# Editing a nanobody against a Clostridioides difficile response regulator

The starting design is a nanobody (VHH) that lays its CDR3 loop along a strand of a two-component response regulator from Clostridioides difficile. All structures and binding outcomes here are computed predictions, and none has been measured.

Target sequence, possibly a single domain: MAFRVKAHLRRLSYFSDAQNESKNLNNNEEKIISFGPYILNESRAELIKDGKSIGLSAKELKILSLFAHNQNQIISKEKLWDKVWGEDYVGFDNTIMVHIRKIREKLEDNPSKPEYILTIKGLGYKLAVKED

Starting design: QVQLVESGGGLVQPGGSLRLSCAASGFGSNIIMMSWVRQAPGEGFEWVSSISRDGTTYDGDSAKGRFTTSRDDAKNTLYLQMSNLQPEDTGVYYCATLRRRYRYELRVSWGQGTQVTVSS

Co-folded model of the target and the binder:
Amino acid sequence: MAFRVKAHLRRLSYFSDAQNESKNLNNNEEKIISFGPYILNESRAELIKDGKSIGLSAKELKILSLFAHNQNQIISKEKLWDKVWGEDYVGFDNTIMVHIRKIREKLEDNPSKPEYILTIKGLGYKLAVKED
Amino acid sequence: QVQLVESGGGLVQPGGSLRLSCAASGFGSNIIMMSWVRQAPGEGFEWVSSISRDGTTYDGDSAKGRFTTSRDDAKNTLYLQMSNLQPEDTGVYYCATLRRRYRYELRVSWGQGTQVTVSS
Repeated sequence: MAFRVKAHLRRLSYFSDAQNESKNLNNNEEKIISFGPYILNESRAELIKDGKSIGLSAKELKILSLFAHNQNQIISKEKLWDKVWGEDYVGFDNTIMVHIRKIREKLEDNPSKPEYILTIKGLGYKLAVKED
Repeated sequence: QVQLVESGGGLVQPGGSLRLSCAASGFGSNIIMMSWVRQAPGEGFEWVSSISRDGTTYDGDSAKGRFTTSRDDAKNTLYLQMSNLQPEDTGVYYCATLRRRYRYELRVSWGQGTQVTVSS
């Protein structure tokens, strides 16, 4: 798999946009996840796209982290709710849809025609990433 | 657990040279890439250079033609040879590593930095 070469190129982008401020280096280690051309920095709740950092809300981070750890797998609405909002399934389809829309606005080049966070009708959602 | 300690910084005149070192301890995990990143006073971070596991180097704009990045695997040490230093190269230079922990999970570890000051 050519994943290692492409991952190196994406990681060069990460270092170019590591921070605008010095303070975050006090934590000696940062947790990151790569998917497609993007990097998710879980330690700072930031999406890194084209060398630029985009801040994420707490729920956006949890949702995107769940997808990034389960790339190319369908995540049902019930599983998404359970993992992000907790055991009390009082959330509704509207709450999930609103957060998916907000993530698409940050992640997708065209949020109305998403290429990465896909709706799988009748089943749930998926972070679709080409595997090398 | 990787620990990174930079050294070799100091005061140098314009046109001068310095060799920075980054000693890695706890090295034995799956390190993908090691990098130099710098921060000038009051500014954000600027990527300087990287070296991958296979020895391939990648240079940022500031490093091209002046800085050489290398590794000594026997000593678990990353180096940055800097030449023709100018005042705009002044800043704190950090060593960073990228390693794989599990599946898609990666870790970036940072050293505490070494000061480089270029002035007459």

Numbering is sequential along each chain and follows no antibody scheme. Binder Leu106, Val108 and Trp110 form backbone hydrogen bonds with target Ile32, Glu30 and Asn28, respectively. Binder Arg99 makes a salt bridge with target Glu29, while Ile32 and Met33 of CDR1 rest against target His8.

## Step 1: V108L

In CDR3, Val108 bonds to the backbone of target Glu30 and lies against target Ile32. Should V108L be made, recognition of the target is predicted to stay about the same. Leucine keeps these contacts and reaches target Leu12. The pose shifts: binder Phe45 and Trp47 meet target Ser13 and Arg10, while binder Trp110 leaves target Phe15. Gains and losses may cancel, and the starting design is retained.

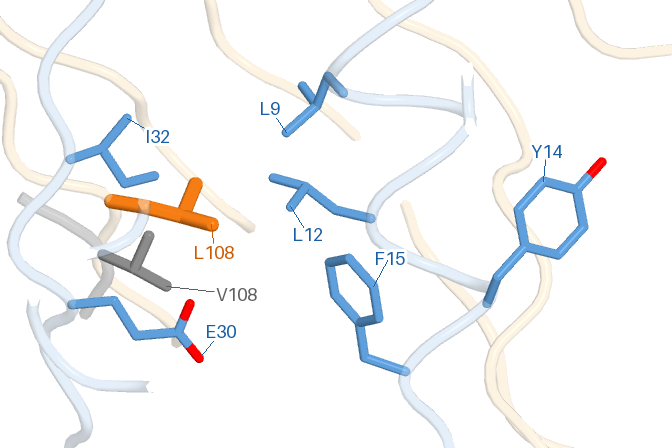
V108L near target Leu12, Glu30 and Ile32, with the old side chain gray, the new one orange and target residues blue. Here and below, any dashes link polar atoms that lie close in one sampled model; the description keeps to bonds found in a majority of the models.

## Step 2: Y104K and L106R

Both edits add positive charge to CDR3, where Tyr104 touches target His69 and Gln71 and Leu106 covers target Ile32. The binder carrying them is predicted to bind far more weakly than the best design so far, and it cannot be placed reliably. A charge beside nonpolar target Ile32 may be costly, though neither edit is isolated.

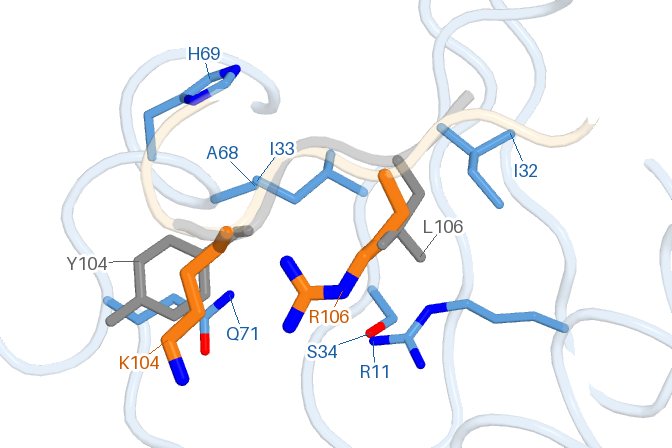
L106R and Y104K with target Ile32, His69 and Gln71.

## Step 3: S109I

Ser109 of CDR3 only grazes target Asn28 and Glu29. The S109I variant is expected to bind less avidly than the best design so far. Its position on the target is uncertain, but a bulky, greasy side chain plausibly suits these polar neighbors poorly.

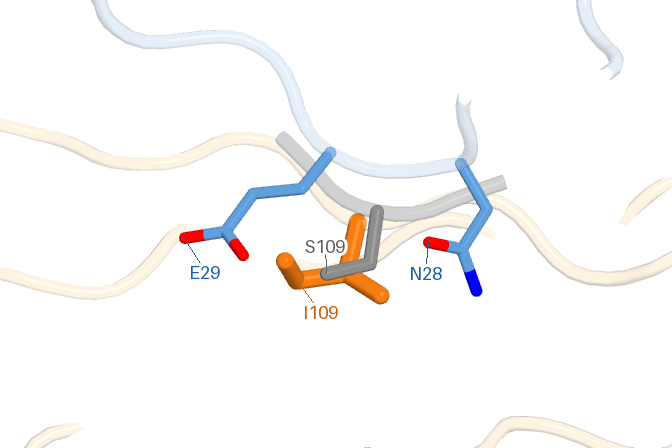
S109I beside target Asn28 and Glu29.

## Step 4: Y58F, R99N, R100W and S109A

Binder Tyr58 and Arg100 have no consistent target contact, Arg99 pairs with target Glu29, and Ser109 brushes target Asn28 and Glu29. Prediction classes this variant as strongly affinity-lowering. No dependable pose emerges. Losing the salt bridge is a reasonable suspect, although the other edits could contribute.

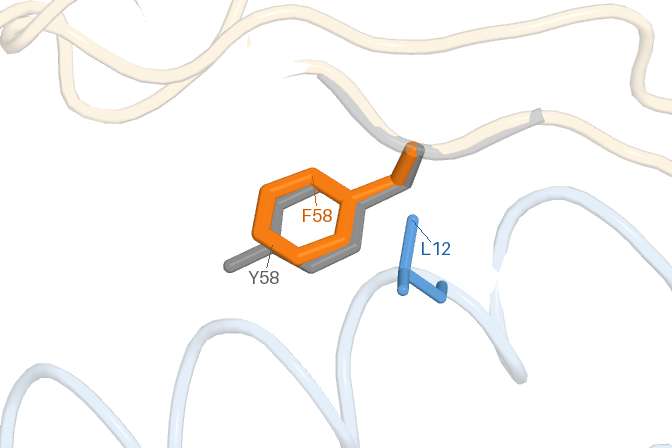
Y58F near target Leu12, with the variant laid onto the earlier design's pose.

## Step 5: L106A

Binder Leu106 meets target Ile32 through both backbone and side chain. Should it be trimmed to alanine, recognition is predicted to deteriorate. The variant finds no settled placement. Alanine can still offer a backbone hydrogen bond, so the loss suggests that side-chain packing matters here.

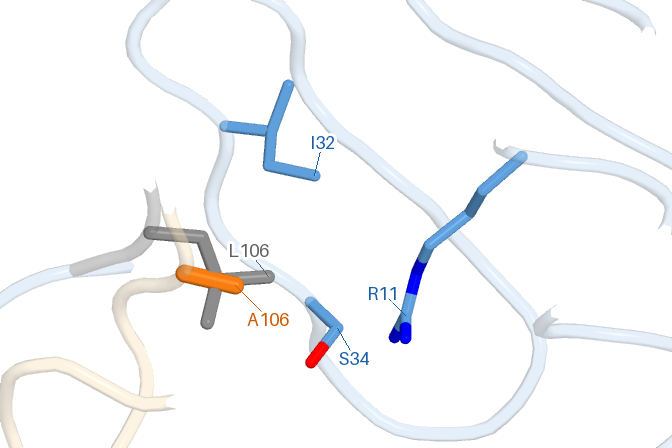
L106A with target Arg11, Ile32 and Ser34.

## Step 6: L106Q

The same binder leucine, lying on target Ile32, now becomes glutamine. This binder falls far behind the best design so far in predicted binding, and its contacts cannot be assigned. Glutamine has enough length, but its polar amide is probably a poor partner for isoleucine.

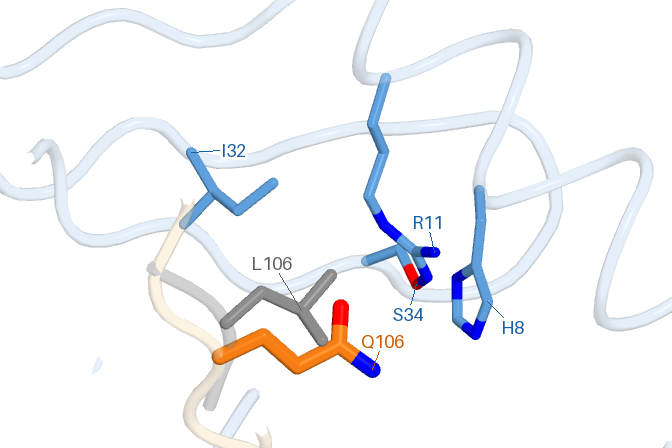
L106Q with target His8, Arg11, Ile32 and Ser34.

## Step 7: M33E, R53S, R103P and Y104N

Binder Met33 rests on target His8, and Tyr104 on target His69 and Gln71, while neither arginine holds a steady contact. The variant is expected to bind less avidly than the best design so far. With no trustworthy pose, contacts cannot explain the loss or tie it to one edit.

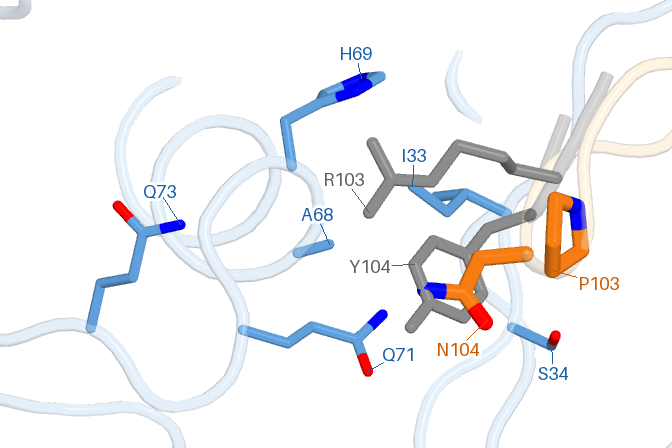
Y104N and R103P near target Ser34, His69 and Gln71.

## Step 8: R107S

Arg107 of CDR3 lies across target Glu29 and Lys31, close to the lysine's like charge. R107S is predicted to lower affinity sharply, and the binder no longer docks convincingly. Arginine's long packing surface, and perhaps its attraction to Glu29, seem to outweigh any repulsion.

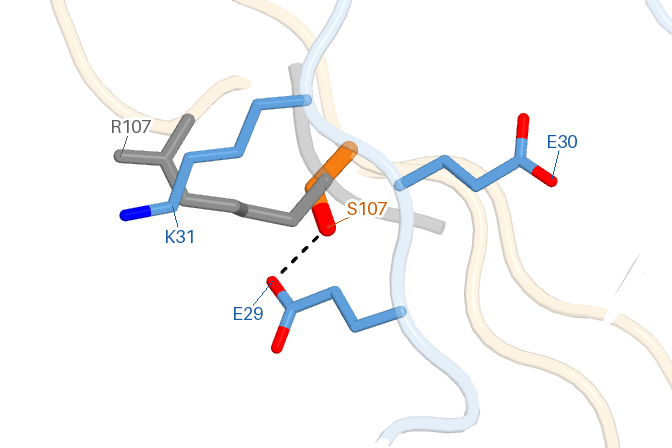
R107S with target Glu29, Glu30 and Lys31.

## Step 9: M33F and S52W

Aromatic rings replace binder Met33, which touches target His8, and Ser52 of CDR2, which has no regular partner. Should both edits be made, modelled recognition worsens. The pose is unresolved. The larger side chains might crowd the interface, but either could be responsible.

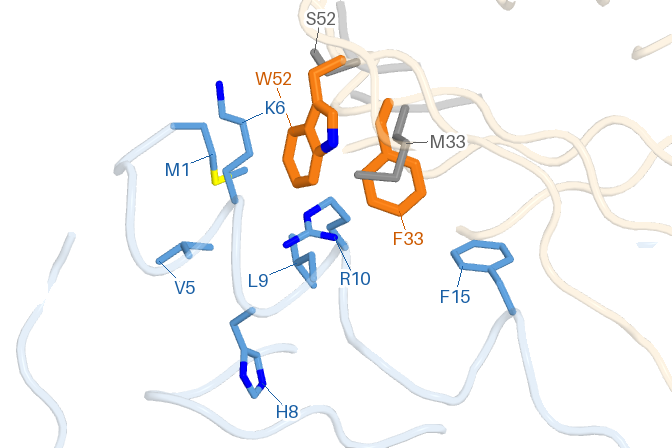
M33F and S52W near target Lys6, His8, Leu9 and Arg10.

## Step 10: A96K and Y104G

In CDR3, Ala96 makes no lasting target contact, while Tyr104 leans on target His69 and Gln71. The binder carrying both edits greatly underperforms the best design so far in computed binding. No clear pose is found. A new charge at the loop's base or a flexible glycine within it could disturb its shape.

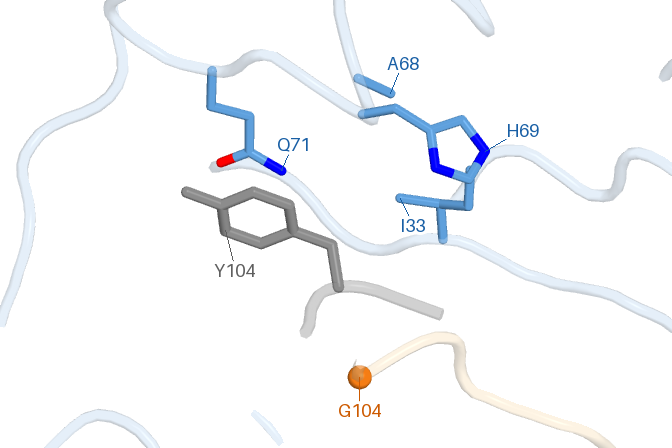
Y104G near target His69 and Gln71, with the variant overlaid on the earlier design's pose.

## Step 11: S52G, L98T, L106V and V108R

Binder Ser52 has no steady partner and Leu98 skims target Ile32, while Leu106 and Val108 press on that residue and bond to the strand's backbone. The variant is expected to bind far less avidly than the best design so far. Its placement is unreliable, possibly because shorter or more polar side chains dismantle the nonpolar cluster around target Ile32.

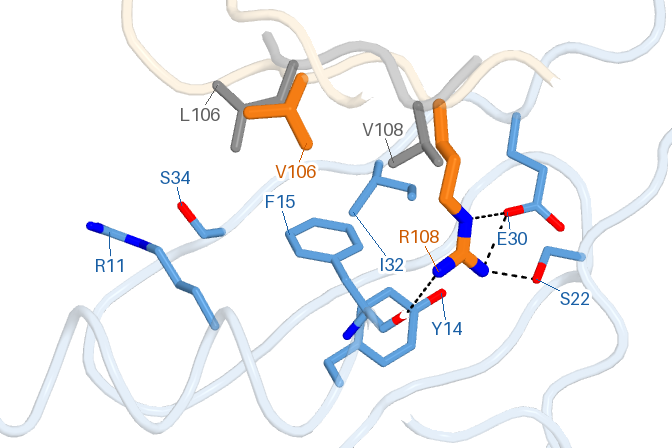
V108R and L106V with target Tyr14, Glu30 and Ile32.

## Step 12: M33E

Met33 of CDR1, which lies on target His8, becomes glutamate, this time alone. M33E is predicted to be affinity-enhancing and is carried forward. Glu33 only brushes target His8 and Leu9, and framework Val37 gains contact with target Phe15. An acid may suit this stretch of the target, which is rich in lysine and arginine, although Glu33 forms no salt bridge in this model. The loss in step 7 therefore seems to stem from the other edits or their combination.

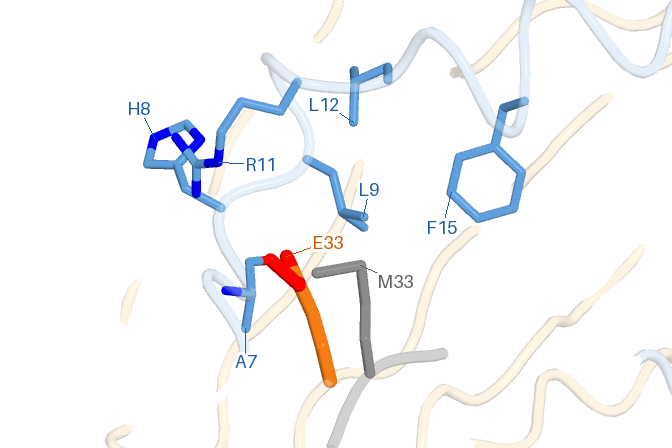
M33E near target His8, Leu9, Arg11 and Phe15.

## Step 13: N30G, Y104N, L106Y and V108L

In the M33E design, binder Asn30 has no stable contact and Tyr104 touches target His69 and Gln71. Besides their backbone bonds, Leu106 meets target Val5 and Ile32, and Val108 meets target Tyr14 and Ile32. Should these edits be made, recognition is predicted to improve, and all four are carried forward.

Binder Asn104 adds a backbone hydrogen bond with target Ser34. Tyr106 keeps the leucine's contacts, reaches target Ala2 and hydrogen-bonds to its backbone. Leu108 keeps its backbone bond and nestles among target Leu9, Glu30 and Ile32, while Gly30 remains unengaged.

The pose shifts, bringing binder Ile32 and Leu98 onto target Lys6 and binder Glu105 onto target Ile33, and separating the charges of binder Arg107 and target Lys31. Binder Glu33 now forms a salt bridge with target Arg10. Longer strand pairing and fuller packing probably help, but no single edit can take the credit.

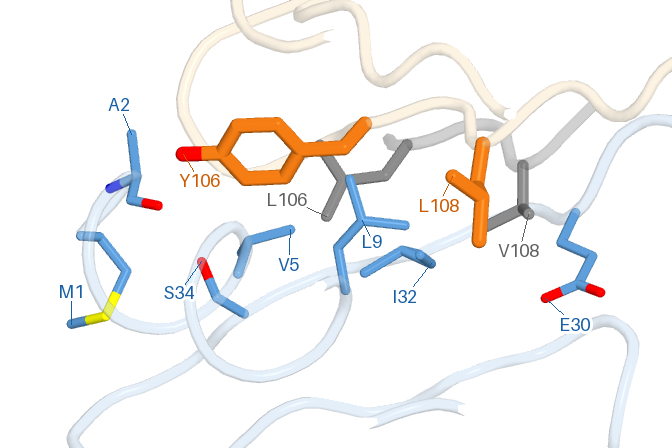
L106Y and V108L with target Ala2, Val5, Leu9, Glu30 and Ile32.

## Step 14: I32Y, E33W, N104L and L108I

Binder Ile32 and Glu33 touch target Lys6, and Glu33 pairs with target Arg10. Asn104 and Leu108 bond to the target strand, with Leu108 also against target Leu9, Glu30 and Ile32. The binder carrying these edits is predicted to bind much more weakly than the best design so far. It lacks a credible pose. The lost salt bridge or added bulk in CDR1 may be to blame, among other possibilities.

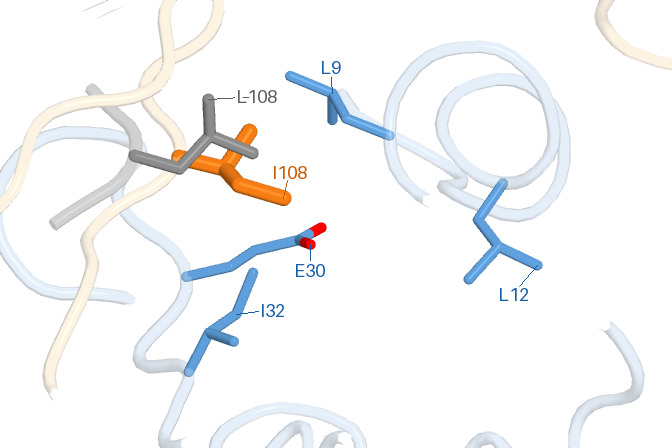
L108I with target Leu9, Leu12, Glu30 and Ile32.

## Step 15: L98D, R103L, Y106D and R107L

In CDR3, Leu98 contacts target Val5 and Lys6, and Arg103 pairs with target Glu131. Tyr106 covers target Ala2, Val5 and Ile32, while Arg107 spans target Glu29 and Lys31. The variant is expected to bind far less avidly than the best design so far, and no firm pose results. Aspartates facing a nonpolar patch and the removal of arginines near acidic residues are both plausible costs.

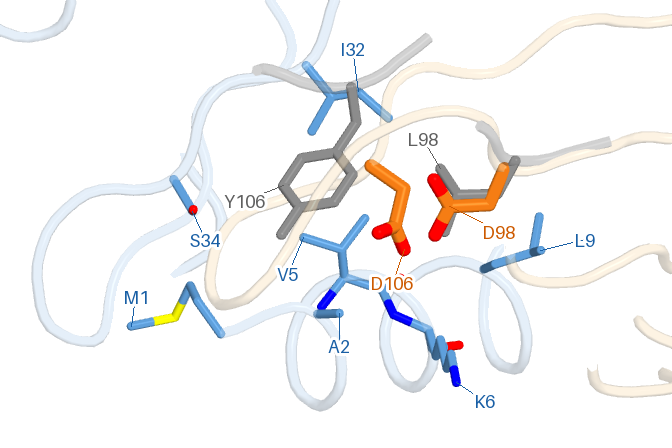
Y106D and L98D near target Ala2, Val5, Lys6 and Ile32, with the variant laid onto the earlier design's pose.

## Step 16: I32L and R101V

Binder Ile32 sits against target Lys6, while Arg101 of CDR3 has no persistent contact. The pair is computed to be affinity-enhancing, and both edits are carried forward. Leu32 only grazes target Ala2 and Lys6, Val101 finds no steady partner, and binder Trp110 loses its packing against target Glu30. These contacts do not explain the gain.

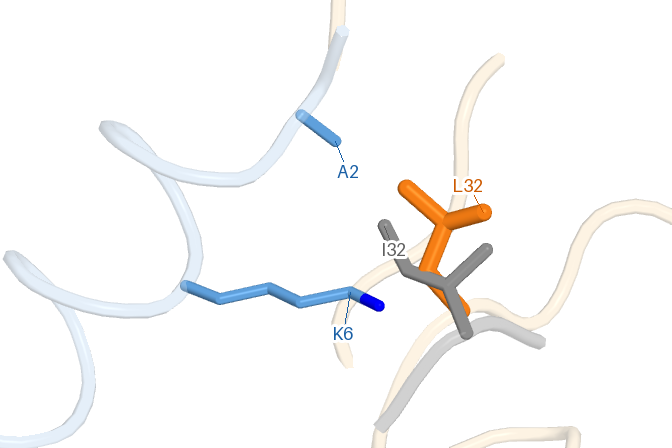
I32L beside target Ala2 and Lys6.

## Step 17: S35T

Ser35 of CDR1 lightly touches target Leu9. Should S35T be made, recognition is expected to continue essentially unaltered. Threonine sits more fully against Leu9, presumably through its extra methyl group, but this appears to add little. The edit is not kept.

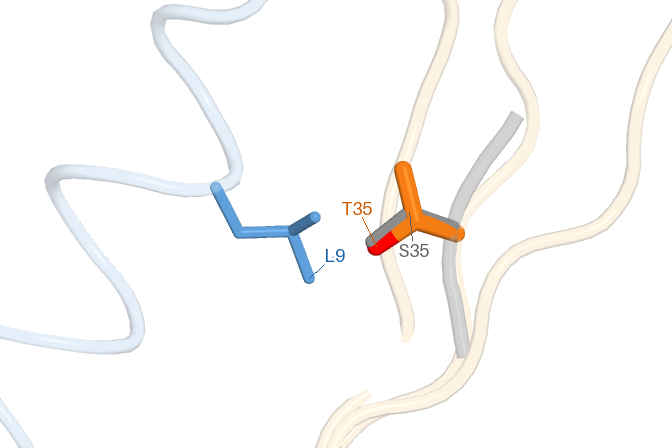
S35T beside target Leu9.

## Step 18: E33S and R107N

Binder Glu33 touches target Lys6 and pairs with target Arg10, while Arg107 lies over target Glu29 and Lys31. The binder carrying both edits underperforms the best design so far in predicted binding, and neither is kept. Ser33 just reaches target Leu9, Asn107 hydrogen-bonds to target Glu29, and Leu108 gains target Leu12. However, binder Tyr58 and Leu98 leave target Arg10 and Lys6, and the salt bridges of binder Glu33 and Arg99 disappear. The lost charge pairing probably outweighs the gains.

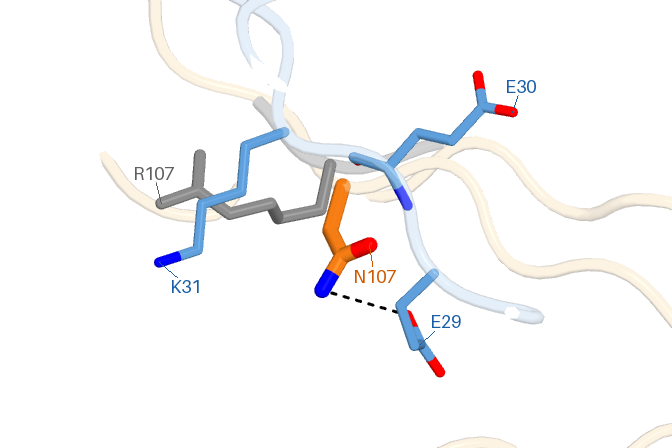
R107N with target Glu29, Glu30 and Lys31.

## The design with N30G, I32L, M33E, R101V, Y104N, L106Y and V108L

The best design overall comes from step 16 and is predicted to bind far better than the starting design, with a confidently modelled interface.

Final sequence: QVQLVESGGGLVQPGGSLRLSCAASGFGSGILEMSWVRQAPGEGFEWVSSISRDGTTYDGDSAKGRFTTSRDDAKNTLYLQMSNLQPEDTGVYYCATLRRVYRNEYRLSWGQGTQVTVSS

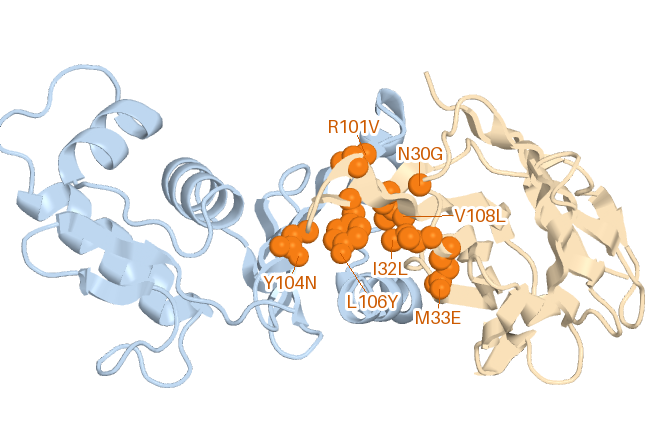
The whole final complex, with the target pale blue, the binder pale orange and side chains that differ from the start as orange spheres.

## What this target wants from a binder

The predictions favor backbone pairing along the target strand, with binder positions 104, 106, 108 and 110 bonded to target Ser34, Ile32, Glu30 and Asn28. Position 106 does best with a large, mostly nonpolar side chain, such as tyrosine over target Ala2, Val5 and Ile32. Valine or leucine serves at 108, and asparagine is accommodated at 104. Binder Leu98 adds packing against target Val5 and Lys6, as do framework Tyr94 and Trp110 against target Leu25.

Around this core, the models favor complementary charges: binder Glu33 with target Arg10, Arg99 with target Glu29, and Arg103 with target Glu131 and Asp132. They also favor a long arginine at 107, across target Glu29 and Lys31.

Single edits argue against alanine or glutamine at binder position 106, serine at 107 and isoleucine at 109. Less directly, combined edits suggest avoiding charges at 98, 106 and 108, aromatic rings at 33, and removal of the salt bridges. An extra contact alone does not reliably improve predicted binding.